User: The target is a SnoaL-like domain-containing protein from Hyphomicrobiales.

Target sequence: MPKFSKKQWITDYLAALSKMAVGDTLSVFLHPQIEQVEFPNALTKQKTTRDLAAMLQGAEAGRKVLQGQSFEIVNYMEDDQNGALAEVIWTGKLAVPIGSLQPGDEMKAHFAWVFEFKEQKIFRQRNYDCFEPF

Starting minibinder: DEEESEESSSEKFLKLLEDLIFLIMFFGDVNEEELEEAEKDPEKFKEFMEEMYPSFFKNAPNFEEKYEEFKAGLDELLQ

Modelled complex:
């Protein structure tokens, strides 16, 4: 009998994001009461908290500003309970200008995303996003 | 498709504004309270958009000139 795997869940979630998932295709991975926190970085001046609706709106906006994106897991760790961490290389092919980059150029970042699970869904997500220069 | 015949200065500005809004929503220097207030108050919206523009474009060619054009476009839109 297959056992719930936090690693497989996160792998599938990132694969969905790589395919620009929105709506139910994305929300299936997320607890209805999810809290996503994004800490300050090159594009986020202050700590930002999102609920499920805001995360889904962000994913829709992603389809407007990216031609595509990829998430490559380069390291993974978890505890024996509800916690996990993935280190990810993110690449986004731009549909709009950002900084010195033009549509069609690739933006690159290094993410450390911390997850907490509840009821076999992502219940908390904390994003530490380090963007390469743009 | 008649929408693609020619873009005016107003259409280019609205496209830029729409792109910036989607960038903010996706990459998110978004405080939900600030966004809600901006949507209700034209002056708050102007301040918010003027604050966010440099975060996404400060390294672009001709930034200072383009930023002044953006601010002027916001003034025209929101008068």
């Amino acid at each position: 009998m297959p056992k719930f795997s936090k690693k497989q869940w996160i792998t599938d979630y990132l694969a969905a994001l790589s395919k620009m998932a929105v709506g139910d295709t994305l929300s299936v991975f997320l607890h209805p009461q999810i809290e996503q926190v994004e800490f300050p970085n090159a594009l986020t001046k202050q700590k930002t908290t999102r609920d499920l609706a805001a995360m889904l709106q962000g994913a829709e906006a992603g389809r407007k500003v990216l031609q595509g994106q990829s998430f490559e897991i380069v390291n993974y760790m978890e505890d024996d309970q509800n916690g996990a961490l993935a280190e990810v290389i993110w690449t986004g092919k731009l549909a709009v200008p950002i900084g010195s980059l033009q549509p069609g150029d690739e933006m690159k970042a290094h993410f450390a995303w911390v997850f907490e699970f509840k009821e076999q869904k992502i219940f908390r997500q904390r994003n530490y996003d380090c963007f390469e220069p743009f | 498709d008649e929408e693609e015949s020619e873009e005016s200065s107003s259409e280019k500005f609205l496209k830029l504004l729409e792109d910036l809004i989607f960038l903010i929503m996706f990459f998110g220097d978004v405080n939900e309270e600030e966004l809600e207030e901006a949507e209700k108050d034209p002056e708050k919206f102007k301040e918010f958009m003027e604050e966010m523009y440099p975060s996404f474009f400060k390294n672009a060619p001709n930034f200072e000139e383009k930023y002044e054009e953006f601010k002027a476009g916001l003034d025209e839109l929101l008068q």

Reply: All structures and outcomes here come from computational prediction, and none is measured in an experiment.

User: What does F26→L do in the binder's first helix?

Reply: It is predicted to be very harmful. F26 rests against target A61, G62, V65 and L66, and with leucine the binder has no reliable placement. Small alanine and glycine residues probably leave a hollow that the ring fills better.

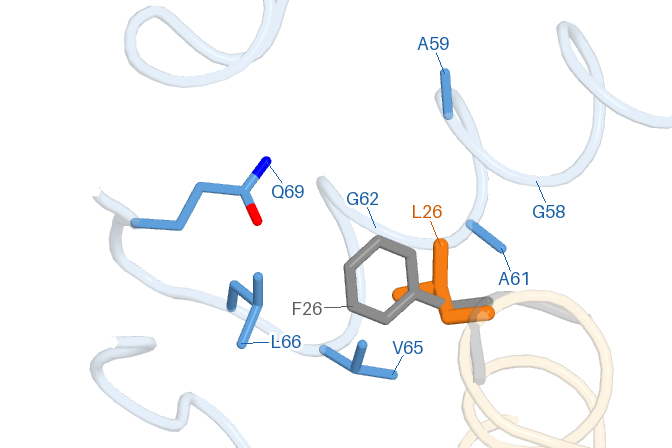
F26→L near target A61, G62, V65 and L66, with the old side chain gray, the new one orange and target residues blue. Throughout, dashed lines are the polar contacts of just the one model drawn; the text follows the consensus of the predictions, so the two can differ.

User: And V30→F, in the following loop?

Reply: The calculation is essentially indifferent. Neither side chain makes a lasting target contact, so the extra bulk seems to go unused. V30 stays.

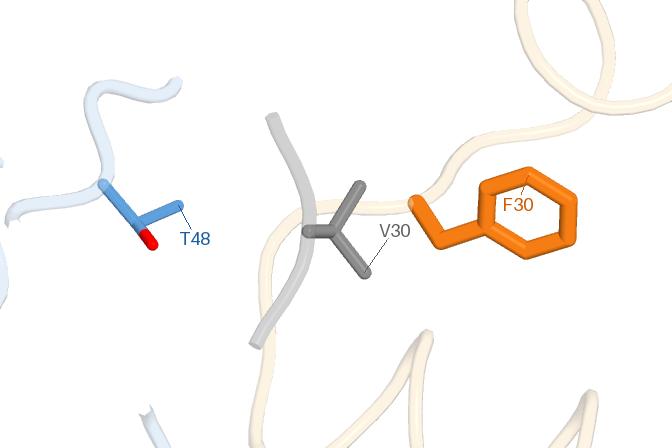
V30→F beside target T48.

User: What about D19→L + F57→S?

Reply: This is a large predicted loss. Binder D19, in helix 1, lies against target V96, and binder F57, in helix 3, against target P97. The candidate docks uncertainly, perhaps from losing its hold on that loop, though either replacement could be responsible.

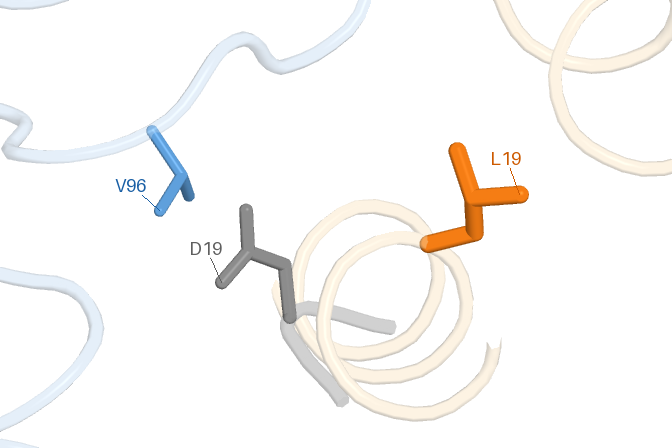
D19→L beside target V96.

User: How does G28→E + V30→E fare?

Reply: It is strongly disfavored. Binder G28 skims target E38, L43, T44, T48 and R50, while V30 has no steady partner. With two glutamates, no dependable complex emerges. Crowding or repulsion from target E38 is plausible, but the replacements are not separated.

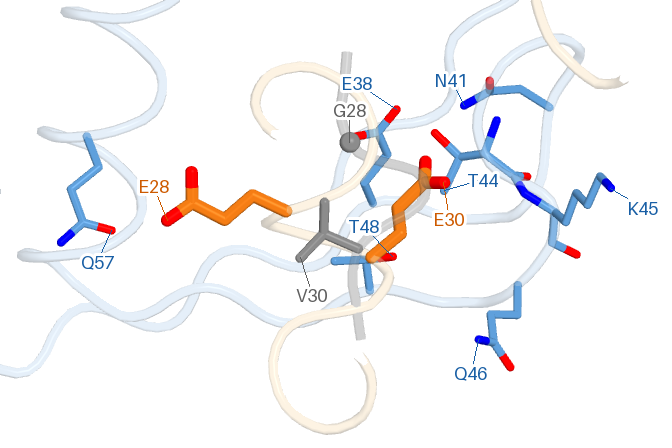
G28→E + V30→E near target E38, T44, K45 and T48.

User: What happens with D29→S?

Reply: It is predicted to improve binding, giving the best design so far. Aspartate touches target T44 and K45 and hydrogen-bonds to the K45 backbone. Serine bonds to the target L43 backbone instead, and binder G28 gains a backbone hydrogen bond to target T48. The smaller side chain may let the loop settle closer.

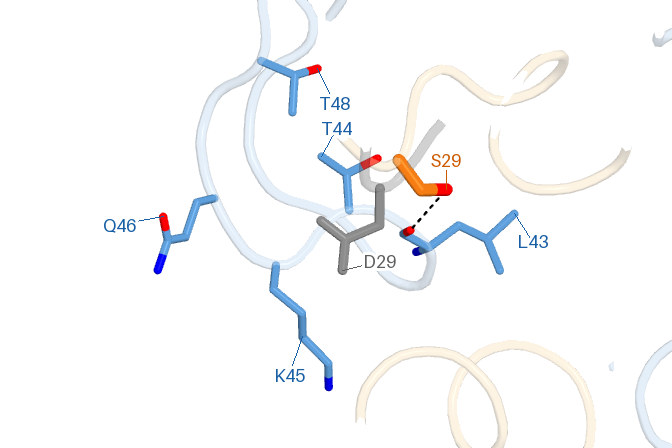
D29→S near target L43, T44, K45 and T48.

User: Keeping S29, what does E32→T do in helix 2?

Reply: It brings a predicted gain and is carried forward. Both residues merely graze target A54 and Q57, so the contacts do not explain the difference.

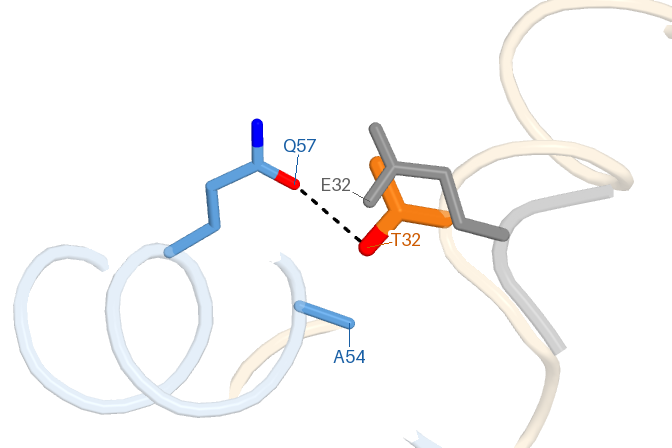
E32→T beside target A54 and Q57.

User: And S29→N?

Reply: The calculation disfavors it. Asparagine retains the hydrogen bond to the target L43 backbone, but binder F27 loses contact with target M107. Being about the size of the original aspartate, it may likewise be too bulky for the loop's best fit.

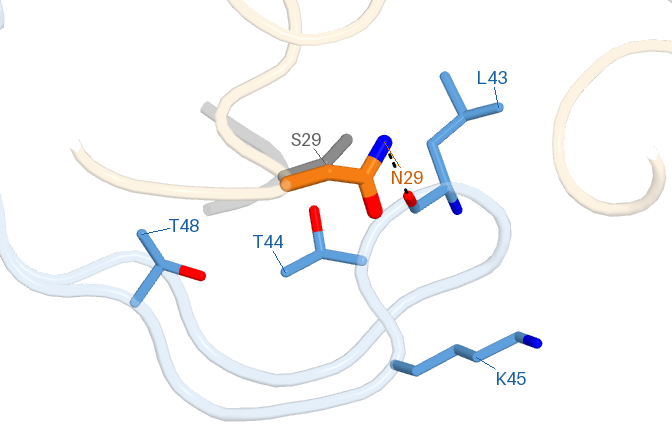
S29→N near target L43, T44, K45 and T48.

User: What about N59→W, after helix 3?

Reply: This candidate is expected to be a much weaker binder. N59 touches target F134 and hydrogen-bonds to its backbone, whereas tryptophan leaves the binder's position uncertain. The large ring may be unable to reproduce that compact polar contact.

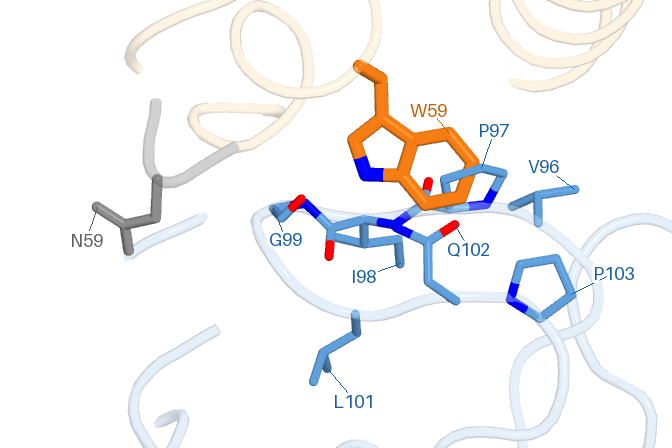
N59→W near target P97, I98, G99 and L101.

User: How does L23→F fare in helix 1?

Reply: It is predicted to impair binding severely. Leucine nestles among target V65, V96 and I98. Phenylalanine keeps these neighbors and also reaches target L94, so lost contacts are not the explanation. The ring's shape may suit this hydrophobic patch less well.

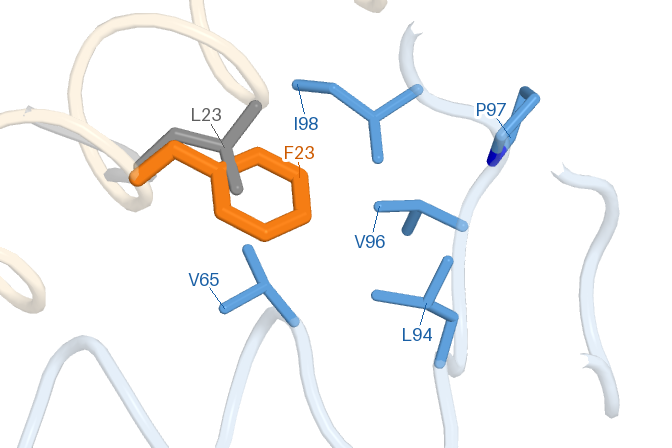
L23→F among target V65, L94, V96 and I98.

User: What comes of F27→Y + S55→D?

Reply: The pair is predicted to be very harmful. Binder F27 sits among target L43, W90, M107 and F131, and binder S55 brushes target A42, L43, K45 and F134. The candidate finds no convincing placement. Burying a hydroxyl or a charge near these nonpolar groups could be costly.

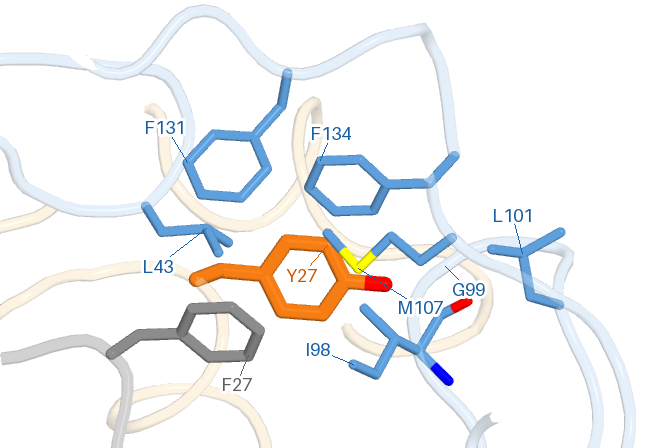
F27→Y near target L43, I98, M107 and F131.

User: And F27→Y + T32→Q?

Reply: Again the predicted loss is large. Binder T32 only grazes target A54 and Q57 beforehand, and the new complex is too uncertain to assign contacts. Tyrosine is common to both candidates, suggesting that the pocket tolerates a hydroxyl poorly, although neither isolates it.

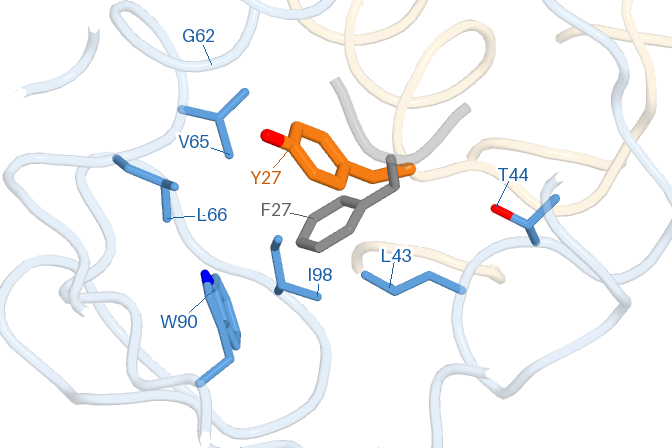
F27→Y near target L43, V65, L66 and W90.

User: What does F22→W do?

Reply: It is predicted to impair binding. Either ring lies against target A61 and K64. Binder F27 gains a backbone hydrogen bond to target T44, but binder N31 loses its bond to the target T49 backbone, hinting that the larger ring shifts the interface.

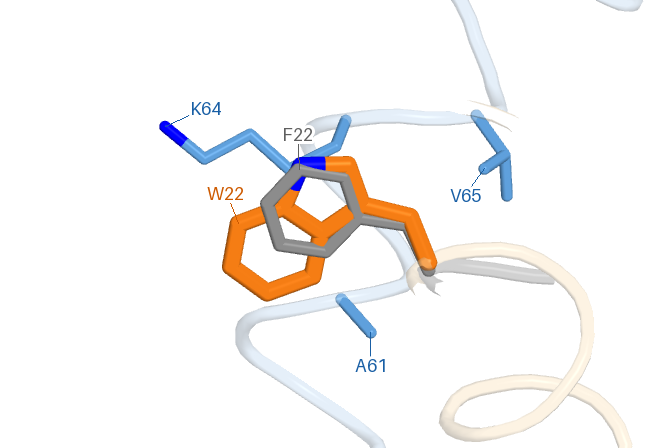
F22→W beside target A61, K64 and V65.

User: How about F27→V?

Reply: The calculation strongly disfavors it. Valine keeps target L43 and makes backbone hydrogen bonds to T44 and R50, but loses W90, M107 and F131. Binder M25 and F26 also lose their bonds to target R50, as does binder N31 to target T49, although binder F57 gains target P97. Valine is probably too short to fill the pocket.

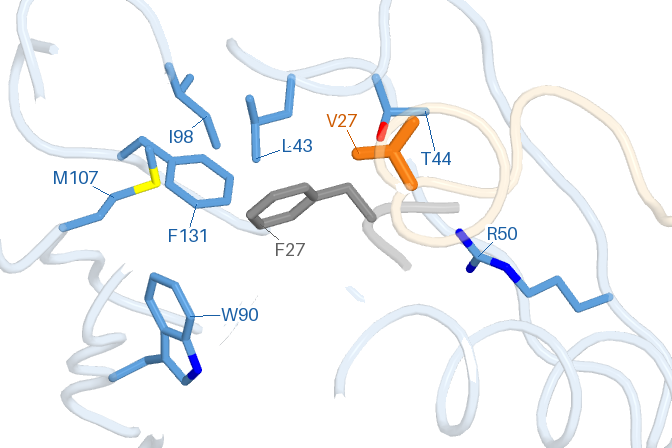
F27→V among target L43, W90, M107 and F131.

User: And M25→Q?

Reply: A much weaker binder is expected. Methionine lies along target Q57 and bonds through its backbone to target R50. Glutamine hardly reaches Q57, and that bond disappears along with those from binder F26 to target R50 and binder N31 to target T49. Binder F57 again picks up target P97. Methionine's nonpolar packing may help keep the backbone aligned.

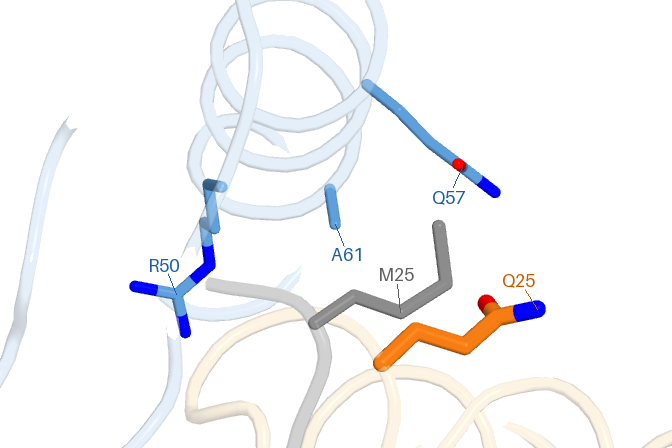
M25→Q near target R50, Q57 and A61.

User: What happens with N31→D + N59→D?

Reply: Together they are predicted to be harmful. Binder D31 keeps the hydrogen bond to the target T49 backbone and adds contact with T48, while binder F57 gains target P97. Binder D59, however, loses the bond to target F134 and only skims G99, S100 and F134. That may be the cost, but neither replacement is seen alone.

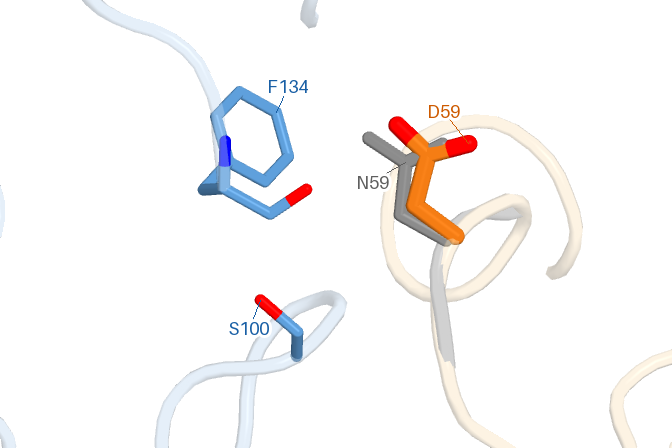
N59→D beside target S100 and F134.

User: What about T32→K + S55→L?

Reply: The calculation favors this candidate, which becomes the best design so far. Where serine only brushes the surface, binder L55 presses against target L43, and binder F57 gains target P97. Binder K32 gives up threonine's faint contacts and has no steady partner. Better hydrophobic packing is a plausible reason, though the credit belongs to the pair.

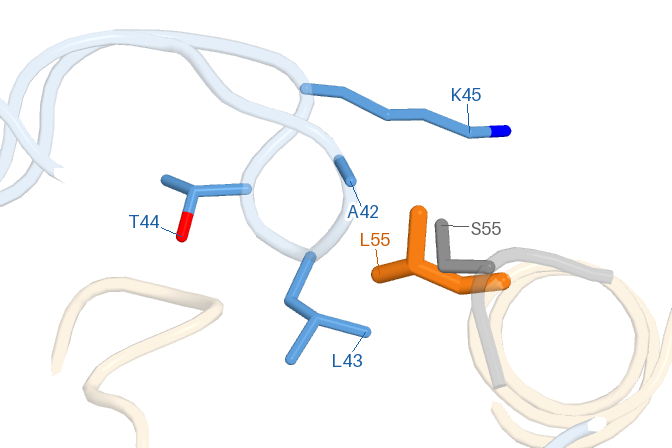
S55→L near target A42, L43, T44 and K45.

User: On that design, what does F57→M do?

Reply: It produces a large predicted loss. The ring rests on target P97 and I98, and with methionine the binder cannot be placed reliably. A flexible chain may substitute poorly for a flat aromatic face against proline.

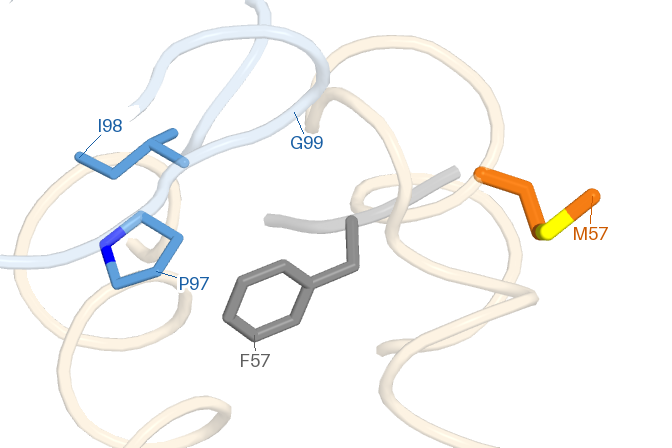
F57→M beside target P97, I98 and G99.

User: How does S29→N fare with K32 and L55 present?

Reply: Here it is strongly disfavored. Asparagine keeps the bond to the target L43 backbone and adds one to that of K45, and binder F27 gains a backbone bond to target T44. Yet binder M25 loses its packing against target Q57, and binder F26 and F27 both lose target W90. The extra hydrogen bonds apparently fail to repay the disturbed packing.

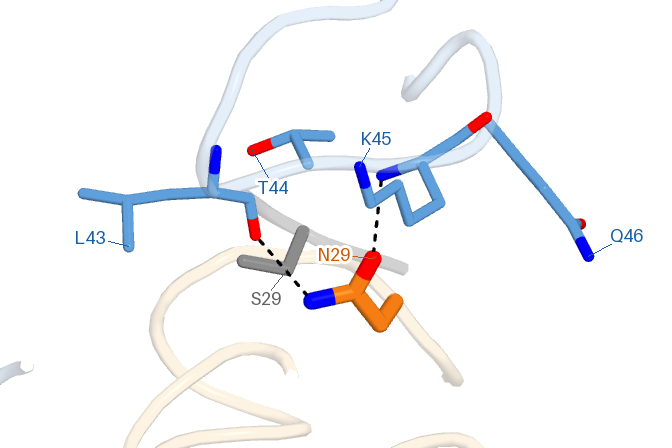
S29→N near target L43, T44, K45 and Q46.

User: Which design is best overall, and what does this target want?

Reply: The best carries D29→S + E32→K + S55→L, with position 32 passing through threonine, and is expected to be a much stronger binder than the start.

Final sequence: DEEESEESSSEKFLKLLEDLIFLIMFFGSVNKEELEEAEKDPEKFKEFMEEMYPLFFKNAPNFEEKYEEFKAGLDELLQ

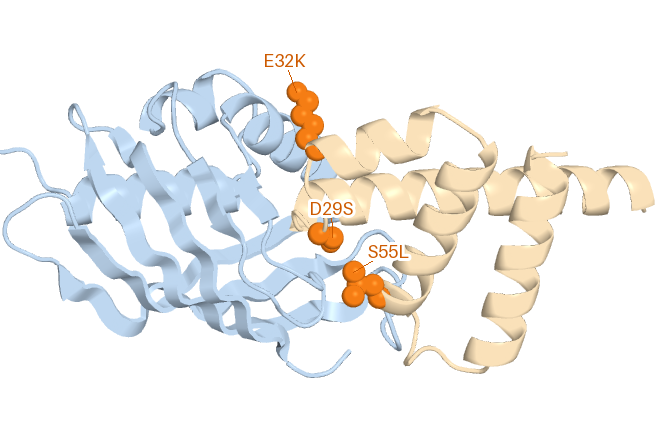
The final complex, with the target pale blue, the binder pale orange and side chains that differ from the start as orange spheres.

The predictions favor closely fitted nonpolar side chains on binder helix 1. Phenylalanine suits position 26, against target A61, G62, V65, L66 and W90, and position 27, among target L43, W90, M107 and F131. Alongside them, binder F22, L23 and M25 are preferred to tryptophan, phenylalanine and glutamine, respectively. On helix 3, binder L55 and F56 cover target L43, and an aromatic ring at 57 meets target P97 and I98.

Polar contacts surround this modelled core. The binder backbone bonds to target R50 through M25 and F26, to target T48 through G28, and to target G99 through F56. Binder S29, N31 and N59 bond to the target backbone, and binder E51 forms a salt bridge with target K45.

The calculations argue against replacing the rings at binder positions 26, 27 and 57 with aliphatic side chains, or adding bulk at 22, 23, 29 and 59. Tyrosine at 27 and added acidic loop residues also look unfavorable, though that evidence comes only from paired replacements.